Q: The target is a bacterial Ig-like domain-containing protein: MSPPVYTRRLSATEIKAGFIMILKGSLKLFPPPGEKFTLHVKRKEFQVRIHKVSCKCRGPDKPHFHWYLDASEFINLIPSKAKTEVTLFKVKEGVYQLEVLK

The starting binder is a nanobody: QVQLVESGGGVVQTGDSLMLSCTVSGHGSSYPITGWFRQTPRKQREFVAAIMNFGDRTIYGNSVKGRFTVSRDNAKNMVYLRMNSLKPEDTAVYFCAVLGNLDTDAEDPEEWDYWGQGTQVTVSS

In silico complex, binder last:
Amino acid sequence: MSPPVYTRRLSATEIKAGFIMILKGSLKLFPPPGEKFTLHVKRKEFQVRIHKVSCKCRGPDKPHFHWYLDASEFINLIPSKAKTEVTLFKVKEGVYQLEVLK
Amino acid sequence: QVQLVESGGGVVQTGDSLMLSCTVSGHGSSYPITGWFRQTPRKQREFVAAIMNFGDRTIYGNSVKGRFTVSRDNAKNMVYLRMNSLKPEDTAVYFCAVLGNLDTDAEDPEEWDYWGQGTQVTVSS
């Protein structure tokens, strides 16, 4: 049985700017936005949290949100190729793992 | 409605510094990415720099990295491009733009939502 995982093909912008988007439908896989958790990347660990950003790019009457992880401390551990695929999954309460697939 | 107005262009000498400004009005100040492109005649717009409205993250084109700095002043709804060590190759019309879709390549001009009319920068030998 496979645990639920978050899979994302990273955009060039995500890689270059050092963040990972978390889609709204996948937020339930993670601690609530703002709550810190541990993320393992290779043999290193980082304290991270999901940030929420409001946006009105669809017009002033159509606000919406983006959610992201700040990856600035670990993005250099991930291949810089656009569309690099990563998975994030829970190891135990408050502890997650990031793995590069391809 | 989104309006972008560039200012600060002009004629300068090789080695000079210049700062461009972009005034972002309407709901454009709520876009997550503001950036700069430049264009010479008969060439495609070239990515220069971008700044995220979150976390002060920036991206620079390879030809300007280390010489140019993008920054923002949210109180004034302004984004700046400080250009140092200017070369004749930096001569171009500089455009400010905003981008809403984070699931793209910010270096691709076709992905950007709104553009300013541009300001000319000319760097003499």

Where do they meet?

A: The binder's CDR1 lies along target C55, K56, C57 and P60. CDR2 covers a largely hydrophobic patch of target A17, F19, V53 and Y68, with D70 beside it. CDR3 meets the short helix around target T13 and pairs acidic side chains with target R8 and K16. Numbering is sequential along each chain, not by an antibody scheme. Nothing here is measured; every structure and outcome is a model's prediction. Each variant is built on, and compared with, the best design so far, the incumbent.

Q: Binder D103 forms a salt bridge with target R8 near the like-charged E14, and binder T104 hydrogen-bonds through its backbone to target T13. Is D103W/T104S a gain, a loss or neutral for binding?

A: A predicted loss. W103 rests against target R8, M21 and L23, but the salt bridge goes, as does the backbone-to-backbone bond at binder position 104. The added packing apparently cannot replace them.

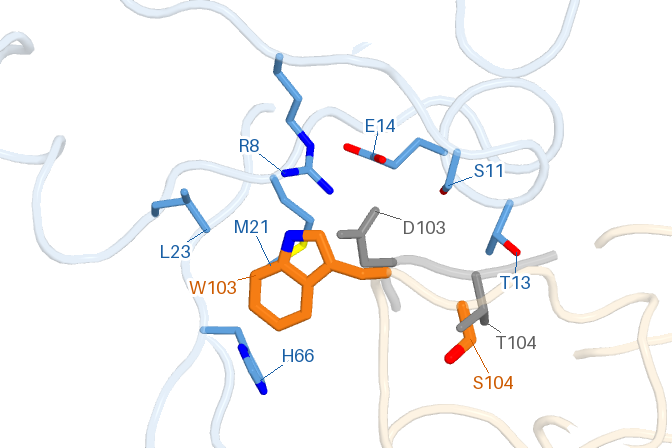
D103W/T104S near target R8, T13, M21 and L23, with old side chains gray, new ones orange and target residues blue. Here and below, any dashes link polar atoms that lie close in one sampled model; the description keeps to bonds found in a majority of the models.

Q: Binder D105 touches target A12 and pairs with K16. True or false: D105Q would favor binding.

A: False; it is predicted to disfavor binding. Q105 only grazes target A12 and T13, and binder L102 and T104 lose backbone bonds to target S11 and T13. The charge pair may hold this stretch of loop in place.

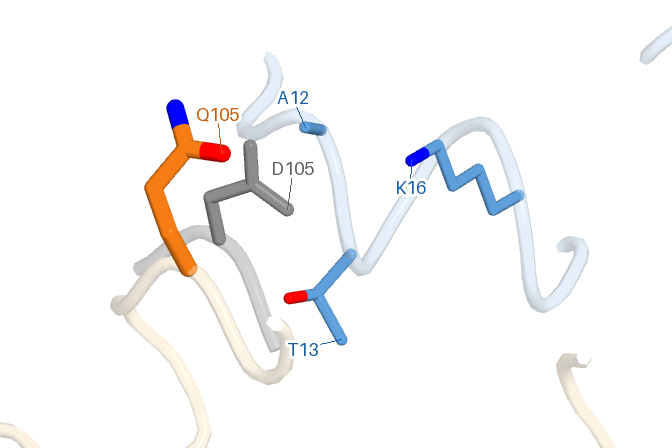
D105Q beside target A12, T13 and K16.

Q: Binder R57 bonds to the backbone of target G18 and pairs with D70. Does R57E make a better binder?

A: No, a worse one, by prediction. E57 contacts target A17 but puts a negative charge near D70, probably turning attraction into repulsion.

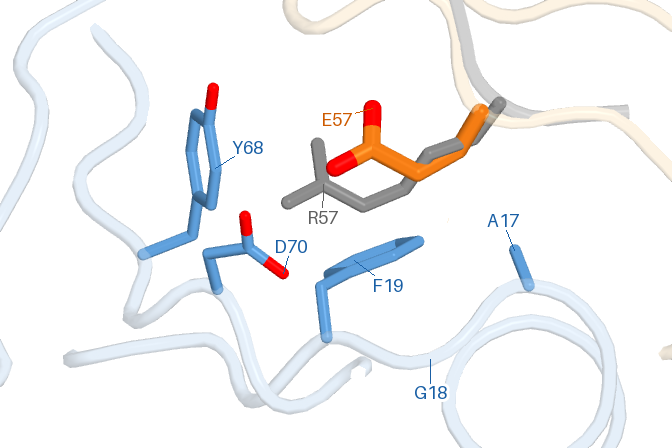
R57E beside target A17, G18 and D70.

Q: Binder S30 contacts target K56, binder F54 sits on target F19, V53 and Y68, and binder I59 on target K16 and A17. What's the verdict on S30Q/F54M/I59E?

A: Very unfavorable, with much weaker predicted binding. No reliable pose emerges, so contacts cannot tell us which mutation is responsible.

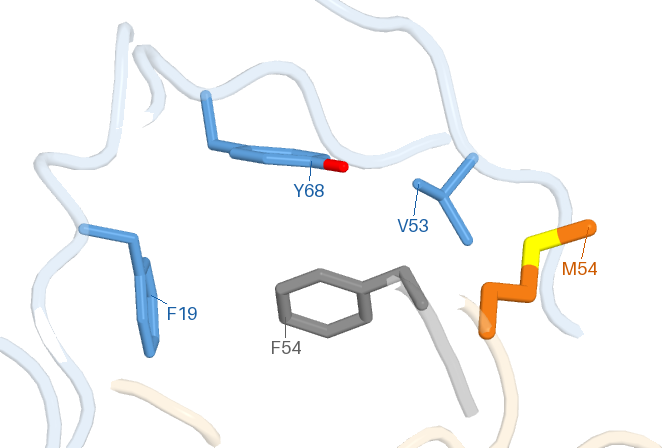
F54M near target F19, V53 and Y68, with the variant laid onto the incumbent's pose.

Q: Binder D103 and D105 pair with target R8 and K16, respectively. How does D103Q/D105K alter recognition of the target?

A: Predicted recognition worsens sharply. The binder's placement is uncertain, but removing both acids and adding a lysine plausibly suits this positively charged area poorly.

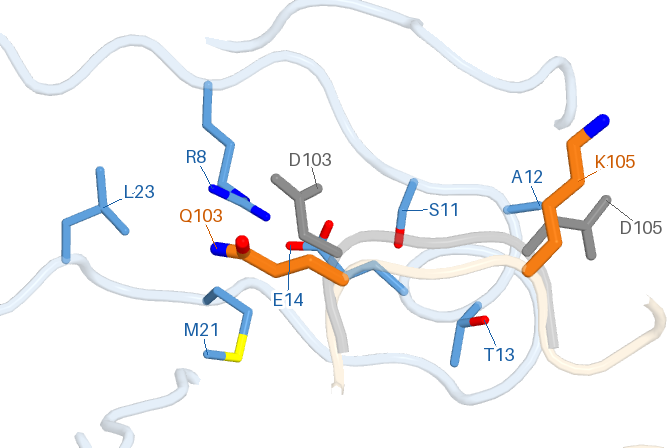
D103Q/D105K near target R8, A12, T13 and E14.

Q: Binder H27 leans on target P60, binder S30 on target K56, and binder E107 both packs and pairs with target K16. How does H27F/S30L/E107D change affinity?

A: It is predicted to lower it. F27 and L30 keep the same partners, while the shorter D107 retains the salt bridge without the packing. That may contribute, though the mutations are not separated.

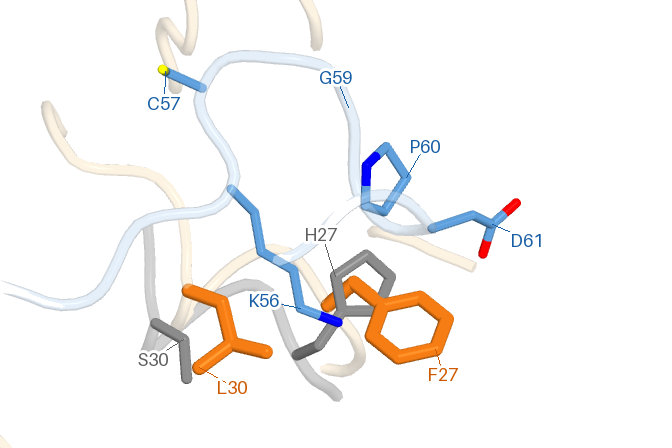
H27F/S30L near target K56 and P60.

Q: Binder I33 just brushes target T13, while binder D103 pairs with target R8. Is I33D/D103N a gain, a loss or neutral?

A: A large predicted loss, with no dependable model of the complex. Losing the salt bridge could matter, as could putting a charge at a hydrophobic position.

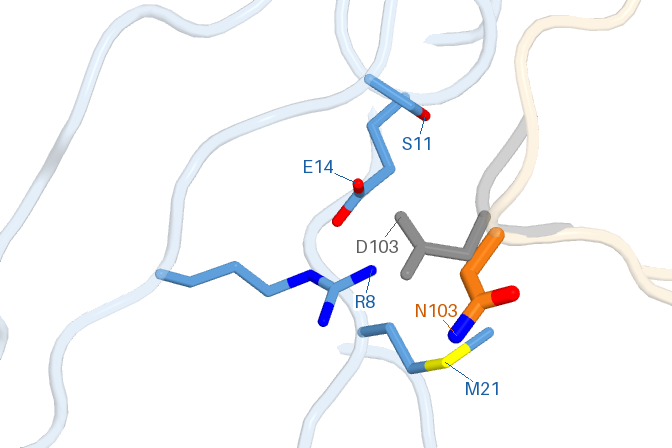
D103N near target R8, S11 and E14.

Q: Binder R57 engages target G18 and D70, binder A106 bonds to and touches target T13, and binder E107 pairs with target K16. True or false: R57L/A106E/E107M would favor binding.

A: False; it is expected to disfavor binding strongly. The new contacts are unresolved. The variant removes charged partners from both CDR2 and CDR3, but no single mutation can be blamed.

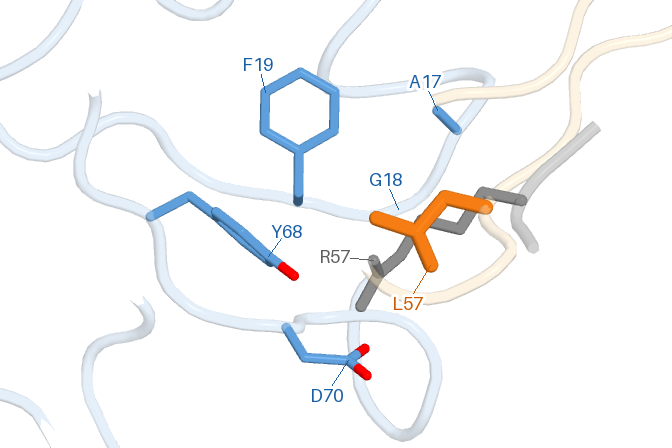
R57L near target G18, Y68 and D70.

Q: Binder D105 still meets target A12 and K16. Does D105T make a better binder?

A: No, the prediction is a worse one. T105 hardly reaches target T13, and binder L102 and T104 lose the same backbone bonds as with glutamine. A neutral polar side chain seems no substitute for this acid.

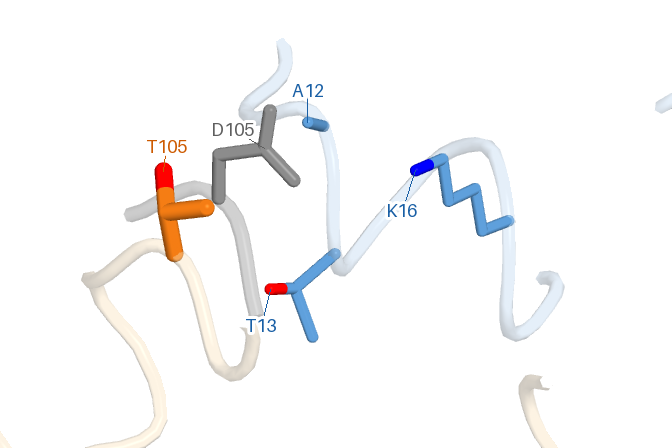
D105T beside target A12, T13 and K16.

Q: Binder F54 covers target F19, V53 and Y68, and binder T104 bonds to target T13. What's the verdict on F54Q/T104M?

A: Strongly unfavorable, with far weaker computed binding and no trustworthy pose. A polar group on the hydrophobic patch, a disturbed CDR3, or both could be responsible.

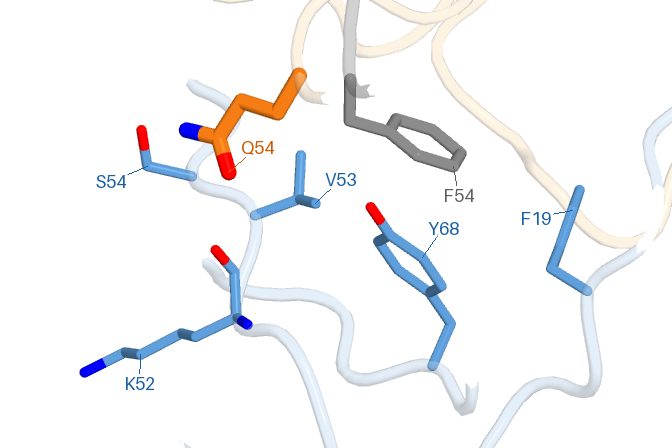
F54Q near target F19, V53 and Y68.

Q: Binder H27 touches target P60, binder F54 the hydrophobic patch, and binder D105 target A12 and K16. How does H27N/F54Y/D105K alter recognition?

A: Modelled recognition becomes much worse, and the pose is unsettled. D105K is a suspect, since even neutral replacements there hurt, so this says little about tyrosine at binder position 54.

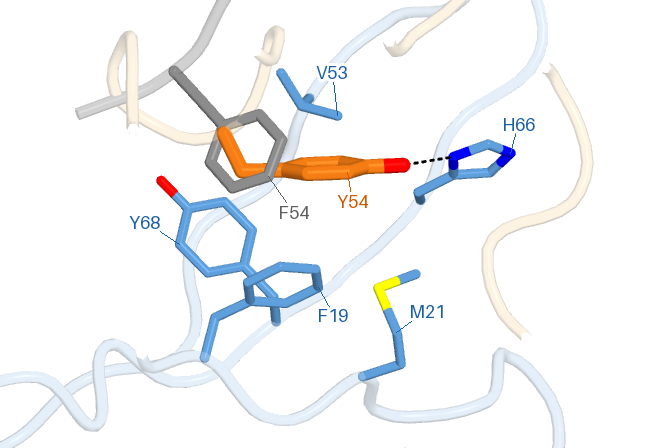
F54Y near target F19, V53, H66 and Y68.

Q: Binder G100 makes only glancing contact with target C57. How does G100S change affinity?

A: Predicted affinity is about the same, so the incumbent stays. S100 settles against target C57, while binder R57 loses its bond to target G18; the effects may offset each other.

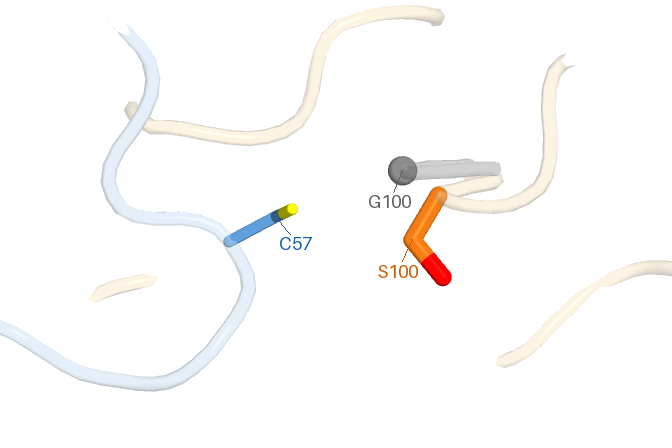
G100S beside target C57.

Q: Binder F54 lies on the hydrophobic patch, binder R57 engages target G18 and D70, and binder D103 pairs with target R8. Is F54D/R57Y/D103N a gain, a loss or neutral?

A: A computed loss. Y57 spreads over target A17, Y68, D70 and S72 and hydrogen-bonds to D70. However, D54 offers only a hydrogen bond to target Y68, and N103 only a hydrogen bond to target R8. The lost hydrophobic contact and charge pairing may outweigh whatever the tyrosine adds.

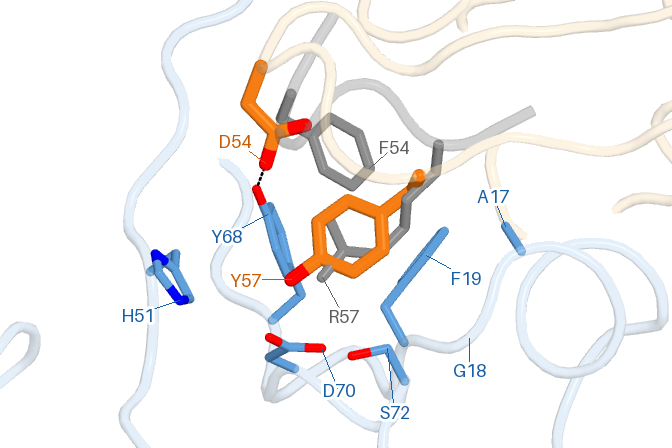
F54D/R57Y near target A17, F19, Y68, D70 and S72.

Q: Binder T104 holds target T13 through its backbone. True or false: T104N would favor binding.

A: False; weaker binding is predicted. N104 still bonds to target T13, but no longer backbone to backbone. Binder L102 loses its bond to target S11, and binder D105 lets go of target A12 and K16. The branched threonine probably shapes the loop for its neighbors.

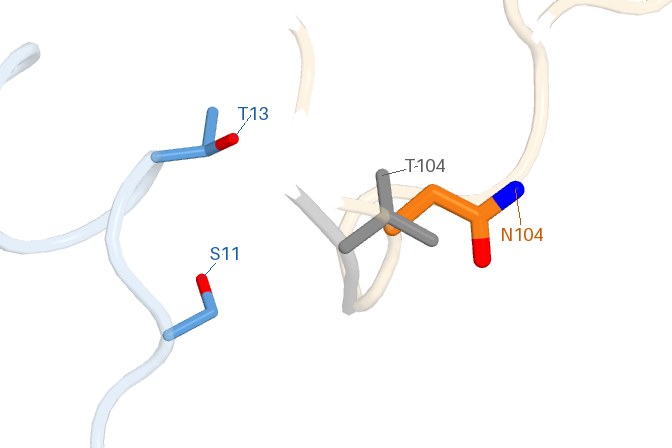
T104N beside target S11 and T13.

Q: Binder F54 contacts target F19, V53 and Y68, and binder D105 target A12 and K16. Does F54G/D105N make a better binder?

A: No, a far worse one in the model, which cannot place it with confidence. Removing a hydrophobic side chain and an acid together likely undermines both CDR2 and CDR3.

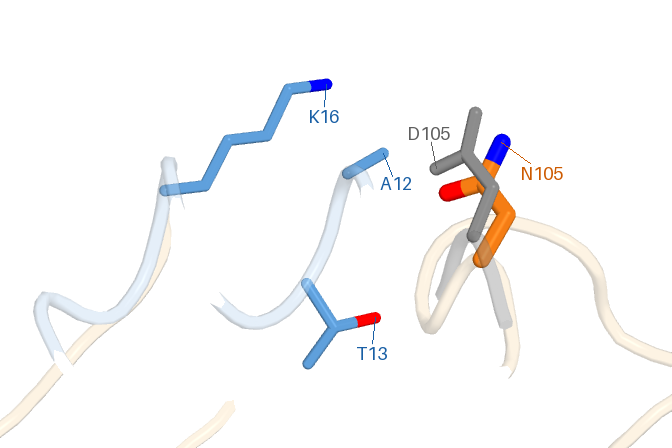
D105N beside target A12, T13 and K16.

Q: Binder P32, in CDR1, rests on target C55. What's the verdict on P32L?

A: Favorable: predicted binding improves, and this becomes the incumbent. L32 keeps target C55 and also reaches V53 and H66 on the strands. The longer hydrophobic side chain seems to fill that space better, although binder L102 gives up target H66 and binder R57 loses its bond to target G18.

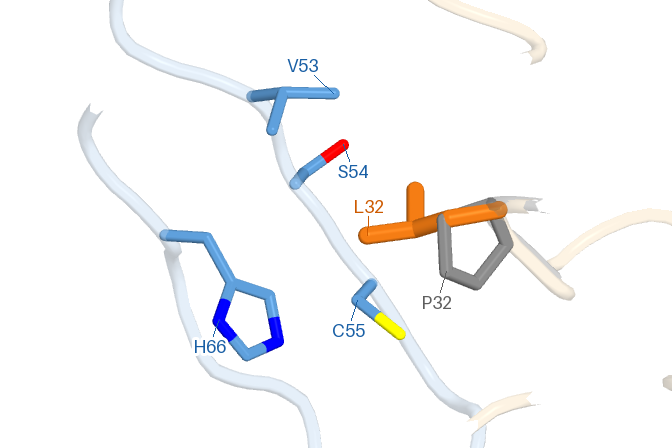
P32L near target V53, C55 and H66.

Q: In this incumbent, binder R57 touches target A17, hydrogen-bonds to its backbone and to S72, and pairs with D70. Binder F54 still covers target F19, V53 and Y68. How does F54L/R57F alter recognition?

A: Predicted recognition improves, and both mutations are carried forward. F57 lies across target A17, G18, F19, Y68 and D70, while L54 keeps target F19 and Y68. Binder M52 gains contact with target T13 and F19, and the backbone of binder G55 bonds to target Y68. Broader packing plausibly outweighs the lost salt bridge, but the credit belongs to the pair.

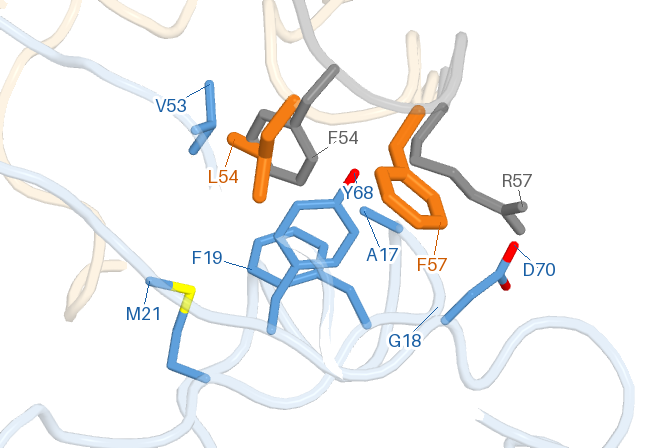
F54L/R57F near target A17, F19, Y68 and D70.

Q: Binder N53 skims target V53, and the backbone of binder G55 bonds to target Y68. Binder L102 bonds to target S11 and touches M21. How does N53S/G55D/L102F change affinity?

A: It is expected to lower it, so the incumbent stays. S53 remains marginal, D55 bonds to target Y68, F102 adds target F19, and binder T104 gains bonds to target A12 and T13. These contacts do not explain the loss, though replacing a flexible glycine might strain CDR2.

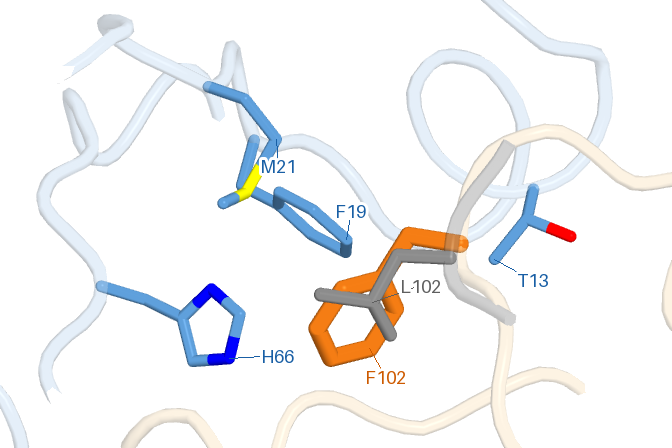
L102F near target F19, M21 and H66.

Q: Binder M52 contacts target T13, A17 and F19, and binder L54 target F19 and Y68. Binder D56 has no consistent target partner. Is M52F/L54F/D56R a gain, a loss or neutral?

A: A predicted gain, making it the incumbent. F52 has the same partners as the methionine, and the restored F54 regains target V53. R56 makes no lasting contact, and binder G55 loses its bond to target Y68. Aromatic rings may fit more snugly around target F19, though no mutation is isolated.

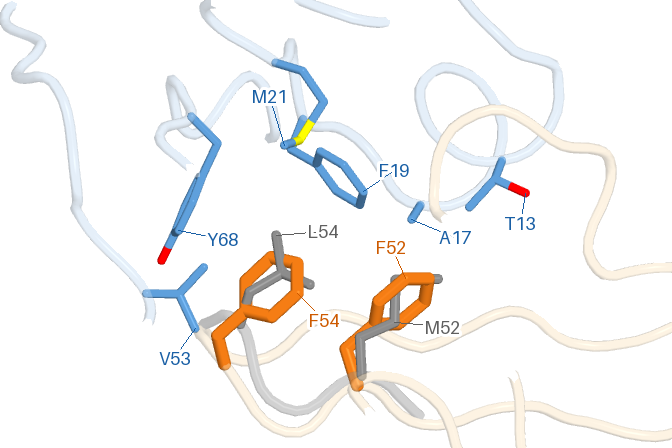
M52F/L54F near target T13, A17, F19, V53 and Y68.

Q: Which design is best overall?

A: The one carrying P32L/M52F/D56R/R57F relative to the start. Its predicted binding is far better than the starting design's, and its interface is modelled with confidence.

Its sequence is: QVQLVESGGGVVQTGDSLMLSCTVSGHGSSYLITGWFRQTPRKQREFVAAIFNFGRFTIYGNSVKGRFTVSRDNAKNMVYLRMNSLKPEDTAVYFCAVLGNLDTDAEDPEEWDYWGQGTQVTVSS

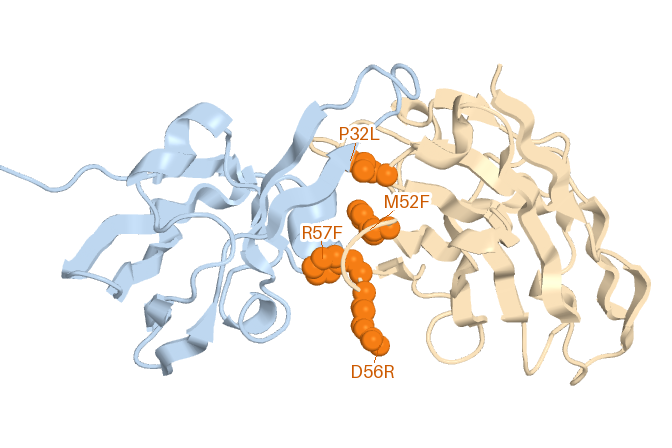
The whole final complex, with the target pale blue, the binder pale orange and side chains that differ from the start as orange spheres.

Q: What does this target want from a binder?

A: The predictions favor hydrophobic coverage beside a precisely arranged polar loop. In CDR2, they favor phenylalanines at binder positions 52, 54 and 57, covering target A17, F19, V53 and Y68. That evidence comes from combined mutations, and leucine also serves at 54 alongside F57. In CDR1, leucine at 32, against target C55, is the only improvement traced to a single mutation.

In CDR3, they favor keeping what is there: binder D103 facing target R8, binder D105 and E107 facing target K16, and binder T104 supporting the backbone bonds to target S11 and T13. The case is firmest for T104 and D105, where single mutations weaken predicted binding and disturb neighboring contacts.

The predictions argue against neutralizing or reversing those acids, placing an acid at binder 57 next to target D70 and, less certainly, putting a polar residue or glycine at binder 54. Extra contacts alone are a poor guide, since a variant can add them and still be predicted to bind more weakly.